Shaping a minibinder against segregation and condensation protein B

A tyrosine, with a broad aromatic face and a polar tip, stands out on one helix of segregation and condensation protein B from Staphylococcus aureus. The site around it mixes phenylalanines and methionines with a run of acidic residues. All effects on binding described here, like the structures behind them, are computed by a prediction model and not measured in a laboratory.

The target sequence is: MDNHGILESLLFTAGDEGLDEKQLLEILDMSKDQLVELIENYSSHGLMIQRFGTTYVLTTKKEAATYIEQLIEQKSQMKLSQAAMEVLSIIAYNQPLSRSDIELIRSINSDGAVKTLIAKGLVEAKVVNEQRSQQLITTDLFLNVFGISNIEDLPTTEEDDEEMDAFFSNLVNQKGENND

The starting binder, 63 residues in three helices, is: MSEAEKARFFYLTLGFALKVPGAEDFAEDFAELLDQIMNDEVTAEEAAEKLKKIVRKIKEARQ

Structure prediction before any mutation:
């Protein structure tokens, strides 16, 4: 099996968590320059390799987004209450944070929403210390489902109307016309 | 909207409310839009336009 096949197999097995750069370099027994070149030359009909910090994730191409959305809607896995969507967004913008941090922001107990988000695989809890509150982060499933590849790309109020229109047009018109 | 579209526009609307300087003075506008998104009272295009209008109000208030 060639290195592209090994890389693809490793990332497929890792799922939404992906693999850190160090892990890939150790398993593949190659230099960072070789790994970067391997990833840049990766090609597939429907899959791509995406980087988040030092972590690499095998995911679907942007062109497949509407088909993936239809599948997820059929499974009803993304039906969230308003409270759950609010908590998810707060976590995404402020992660890592504890449950008490969320309560401070919302002024409302959010434990039920957090449990729901963990159960749906959109949020995970990490224990930094056995005696401390768990820290919450979003998962790569969150990014894949919502098509948000960079959480910090919100346009600012300082940008002109043309840039703002382009941003929202891309969100509204992602992948053709699906109006019945 | 699809559930994914609702989540995207809810996420973006709340992001502006949390991150944009001056947004705190327009909390009711943001809350109304979030409610409309969740209750299927707006299309994706309408949500985008309403959000853009709130951002313009913030810009004008800062001038």
């Amino acid at each position: 099996m060639d290195n592209h096949g090994i890389l693809e197999s490793l990332l497929f097995t890792a799922g939404d968590e992906g693999l850190d750069e160090k892990q890939l370099l150790e398993i593949l027994d190659m230099s960072k320059d070789q790994l970067v070149e391997l990833i840049e030359n990766y090609s597939s009909h429907g899959l791509m390799i995406q980087r988040f910090g030092t972590t690499y994730v095998l995911t679907t191409k942007k062109e497949a987004a509407t088909y993936i959305e239809q599948l997820i809607e059929q499974k009803s896995q993304m039906k969230l209450s308003q409270a759950a969507m609010e908590v998810l967004s707060i976590i995404a913008y402020n992660q890592p944070l504890s449950r008490s941090d969320i309560e401070l922001i919302r002024s409302i107990n959010s434990d039920g929403a957090v449990k729901t988000l963990i159960a749906k695989g959109l949020v995970e809890a990490k224990v930094v210390n056995e005696q401390r509150s768990q820290q919450l982060i979003t998962t790569d499933l969150f990014l894949n489902v919502f098509g948000i590849s960079n959480i910090e790309d919100l346009p600012t109020t300082e940008e002109d109307d043309e840039e703002m229109d382009a941003f929202f047009s891309n969100l509204v018109n992602q992948k053709g016309e699906n109006n019945d | 909207m699809s559930e994914a579209e609702k989540a995207r526009f809810f996420y973006l609307t709340l992001g502006f409310a949390l991150k944009v300087p001056g947004a705190e003075d327009f909390a009711e506008d943001f809350a109304e839009l979030l409610d409309q998104i969740m209750n299927d009272e707006v299309t994706a295009e309408e949500a985008a336009e309403k959000l853009k209008k709130i951002v313009r109000k913030i810009k004008e208030a800062r001038q």

The binder's first helix supplies most of the starting interface, while its third lies against target M164 and F168. Each step alters the running best, initially this starting design, and is compared with it.

Step 1 makes the substitution F9L in the first helix, which appears neutral in the prediction. Binder F9 only grazes target L171 and V172, and the smaller leucine finds no lasting partner. The ring probably contributes little in this pose. The running best keeps F9.

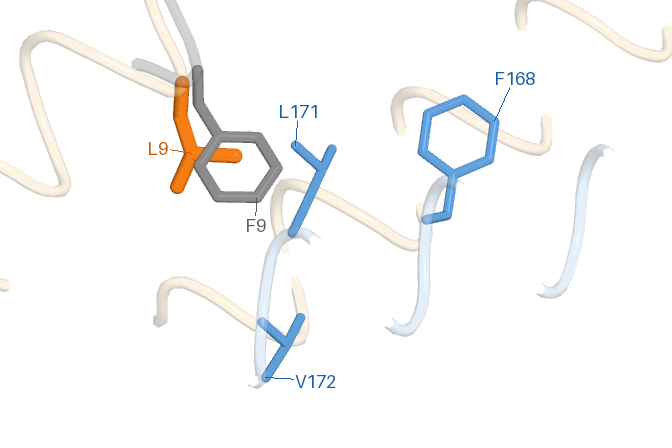
F9L beside target F168, L171 and V172, with the old side chain in gray, the new one in orange and target residues in blue. Each close-up shows one of several predicted models, with close polar atoms joined by dashes; the description keeps to bonds found in a majority of the models.

Step 2 pairs A7T with Y11V in the first helix: a large predicted improvement. Binder Y11 lies against target S89, A92, Y93, F142, I148 and I151, whereas the compact valine settles against L88, S89 and F146. Binder position 7 exchanges target F146 for M85, and binder F9 now reaches target F168 and L171.

A smaller side chain at position 11 may let the whole helix seat better, even though the tyrosine touches more of the target. Because the substitutions arrive together, neither can take the credit alone. Both enter the running best.

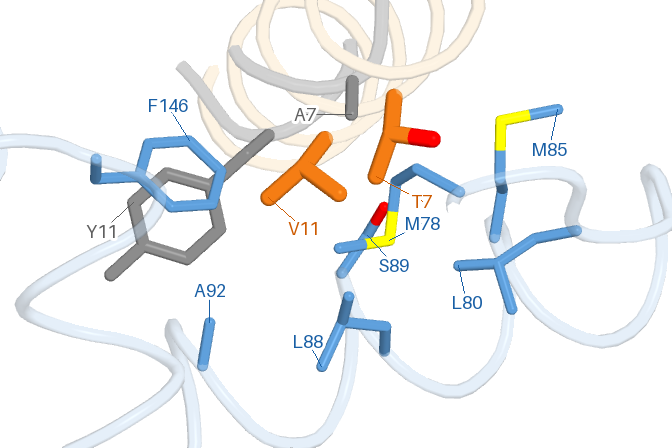
A7T and Y11V among target M85, L88, S89, A92 and F146.

In step 3, the E3M form of the binder is predicted to grip the target less tightly. Near the start of the first helix, E3 touches target M78 and K79 and makes a backbone hydrogen bond to target E73. Methionine adds target L80 and M85 but loses that bond, and binder L12 parts from target F146, F167 and F168. The local gain may come at the expense of packing farther along the helix. E3 stays.

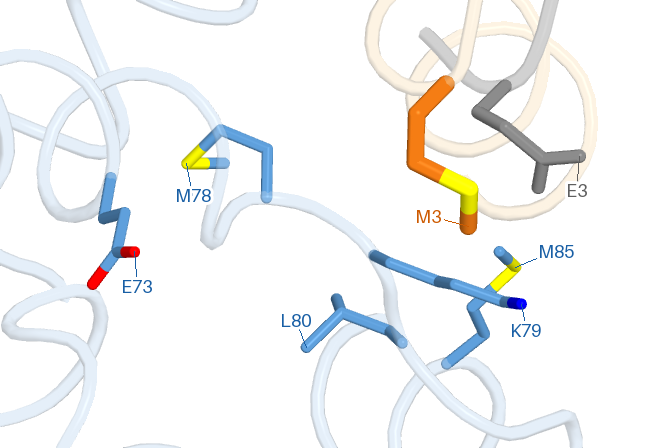
E3M with target E73, M78, K79, L80 and M85.

Step 4, F16D, appears to compromise predicted binding severely. Binder F16, late in the first helix, rests against target Y93, P155 and M164. With aspartate there, the binder cannot be placed reliably, so no new contacts can be described. A likely cause is the cost of stripping water from a charged group to put it among largely nonpolar neighbors. The substitution is dropped.

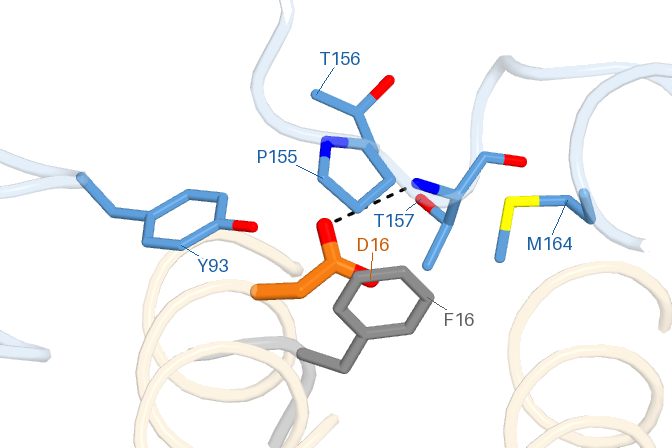
F16D with target Y93, P155, T157 and M164.

Step 5 combines E3Y and R8N in the first helix: computationally, a probable wash. Tyrosine keeps target K79 but gives up M78 and the bond to E73. Asparagine loses the arginine's salt bridge to target E69 and its hydrogen bond to the backbone of V145, yet still touches F146 and L171. Those polar links may be dispensable, or offset by a new bond from binder T7 to the backbone of target M78. Neither substitution is kept.

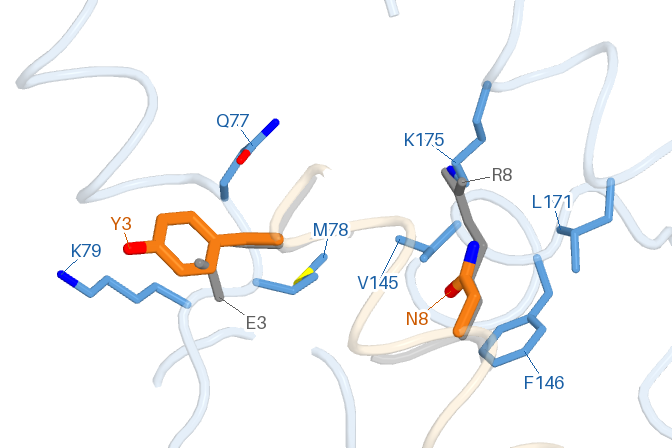
E3Y and R8N with target M78, K79, V145, F146 and L171.

In step 6, the K19E form is expected to hold the target about as tightly as the running best. At the end of the first helix, either side chain leans on target Y93, and glutamate adds a hydrogen bond to target N94. Tolerance of a reversed charge suggests that the carbon stem matters more here than the tip. K19 remains.

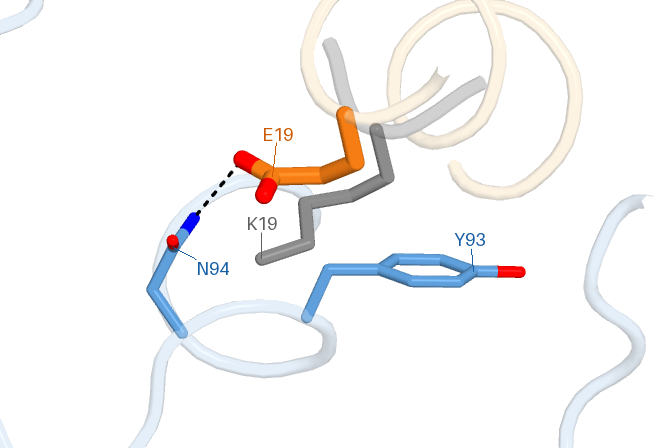
K19E next to target Y93 and N94.

Step 7 joins A4V in the first helix to K59N in the third, and the pair appears neutral in the model. Valine firms up a glancing contact with target M78. The shorter asparagine loses the lysine's hydrogen bonds to the target backbone at T157 and E159. A gain and a loss may cancel, or both may be minor. The running best is unchanged.

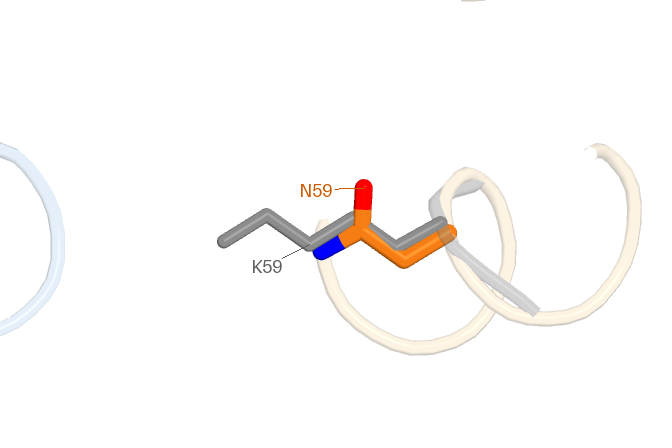
K59N, with the old binder laid onto the new pose and no target residue near enough to draw.

Step 8 places P21E in the loop after the first helix: a slight predicted improvement. Neither proline nor glutamate holds a contact with the target, although binder V11 and G15 gain backbone hydrogen bonds to target S89. Removing the rigid proline may let the helix adjust, but the contacts at position 21 do not explain the gain. P21E is carried forward.

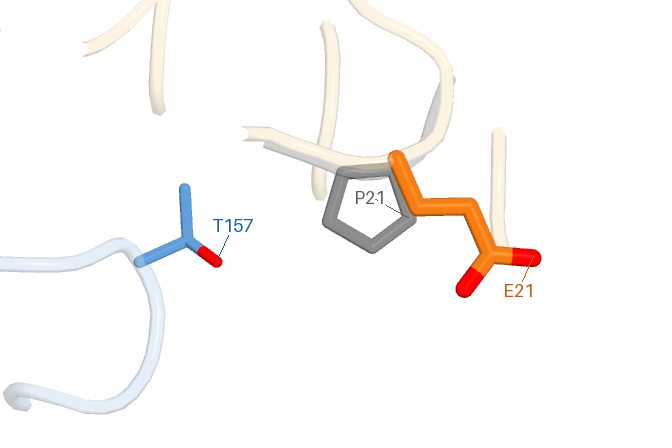
P21E and target T157.

In step 9, the A4L form grips just about as tightly in the prediction. Early in the first helix, alanine touches only target M78, while leucine also reaches K75, V145 and E177. Meanwhile binder R8 loses packing against target V145 and L171, and binder V11 loses its bond to target S89. The added bulk seems to trade one set of contacts for another, and A4 stays.

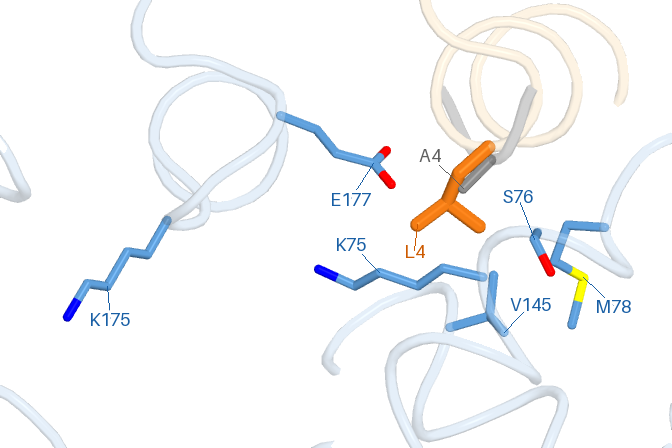
A4L among target K75, M78, V145 and E177.

Step 10, L51I in the third helix, appears to leave computed binding about where it was. Both isomers lie against target F168, which suggests that this ring accepts a nonpolar partner with either pattern of branching. The running best retains L51.

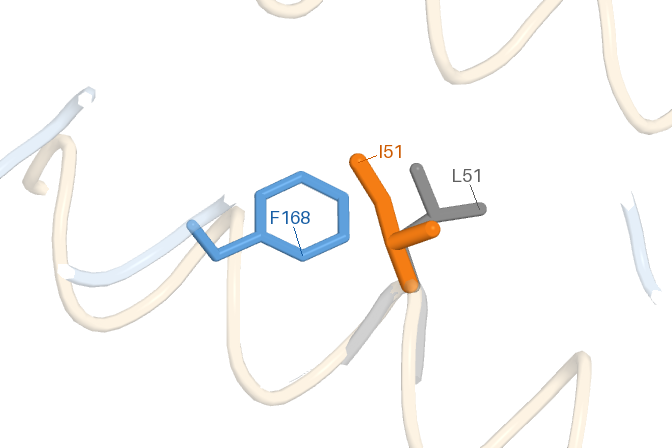
L51I beside target F168.

Step 11 brings L12I and F16I into the first helix: a predicted improvement. Binder position 12 keeps the same partners, target F146, P155 and F167. At position 16, the phenylalanine of the running best touches target P155, T156, T157 and M164, while isoleucine sits against Y93 and P155. Binder R62 also gains a hydrogen bond to target T157.

Read alongside F16D, this suggests that position 16 needs nonpolar character but not necessarily a ring. The share of each substitution is unknown, and both join the running best.

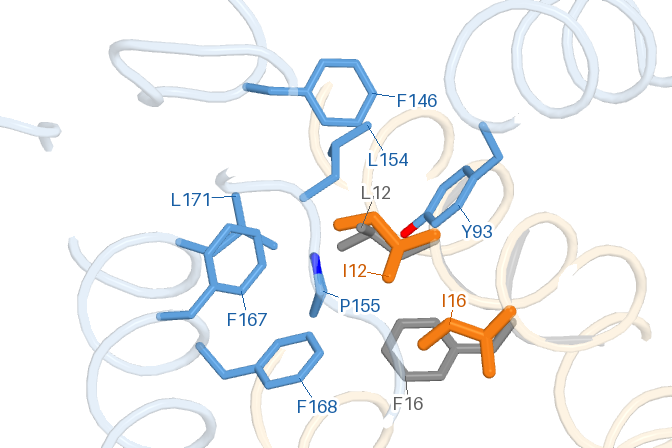
L12I and F16I with target Y93, F146, P155 and F167.

In step 12, the form carrying V20A and Q63R is modelled as binding about equally well. In the loop after the first helix, alanine keeps the valine's contact with target T157 but lets go of T156. At the binder's C terminus, neither glutamine nor arginine engages the target steadily. Both positions look peripheral, and neither substitution is adopted.

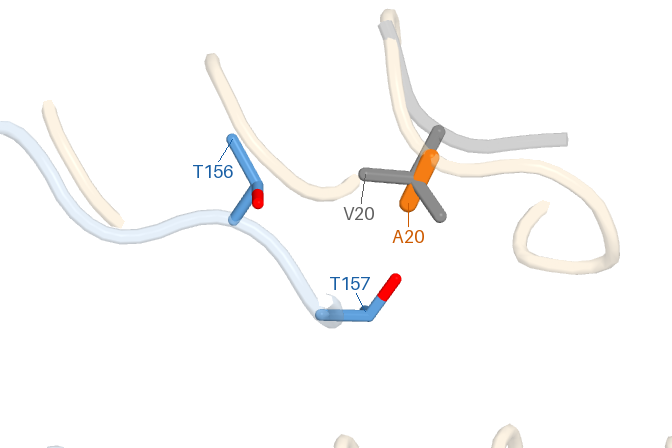
V20A near target T156 and T157.

Step 13 applies A4L to the current running best: a probable wash, by prediction. Alanine now has no stable partner, and leucine merely brushes target V145 and Q174. A similar outcome in different backgrounds suggests that bulk at this position offers little. A4 is retained.

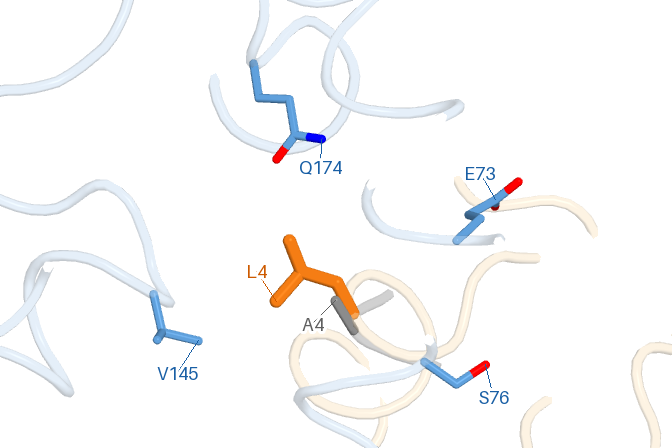
A4L with target E73, S76, V145 and Q174.

In step 14, the form with R8A and I12V in the first helix is predicted to grip slightly less tightly. Alanine still touches target F146 and L171 but cannot make the arginine's hydrogen bond to the backbone of V145. Valine keeps the isoleucine's partners and adds target F168, while binder K19, E45 and K59 lose packing elsewhere. The smaller side chains may fill the interface less snugly. The lost bond is a doubtful explanation by itself, since step 5 loses it without a net penalty. Both substitutions are set aside.

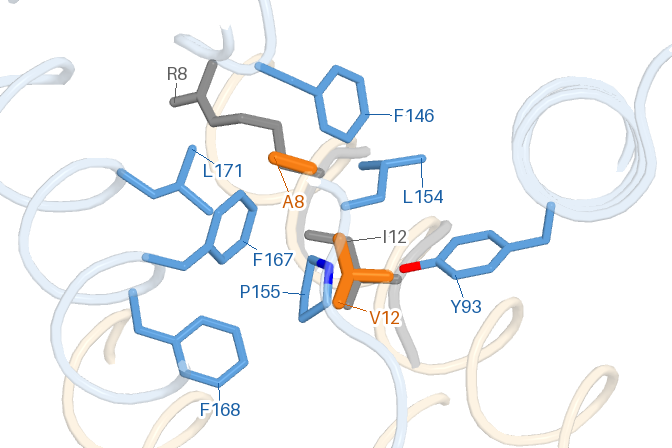
R8A and I12V with target F146, P155, F167, F168 and L171.

The best design overall comes from step 11 and carries A7T, Y11V, L12I, F16I and P21E. It is predicted to bind far better than the start, with a confidently modelled interface.

Its sequence is: MSEAEKTRFFVITLGIALKVEGAEDFAEDFAELLDQIMNDEVTAEEAAEKLKKIVRKIKEARQ

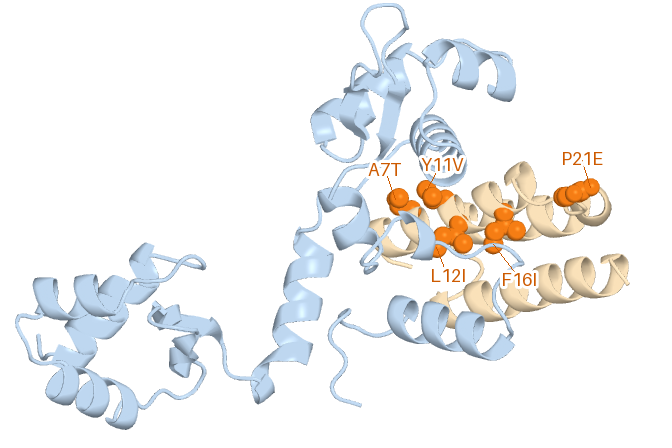
The whole final complex, with the target in pale blue, the binder in pale orange and side chains that differ from the start as orange spheres.

Against this target, the predictions favor a first helix bearing compact, branched side chains. Binder T7 and V11, favored as a pair, cover target M85, L88, S89 and F146. Binder I12 and I16, also favored as a pair, meet target Y93, F146, P155 and F167. Around them, binder F10 lies on target Q82, M85 and E86, and binder R8 spans target V145, F146 and L171. In the modelled third helix, nonpolar A48 and L51 cover target F168, and binder K52 forms a salt bridge with target D165, though of these only position 51 is varied.

The predictions slightly prefer glutamate to proline at binder position 21, and show little response to extra bulk at 4 or reversed charge at 19. They disfavor methionine at 3 and, mildly, trimming 8 and 12 together. Above all, they weigh against combining alanine at 7 with a bulky tyrosine at 11, and against putting aspartate at 16, where the target offers a largely nonpolar surface.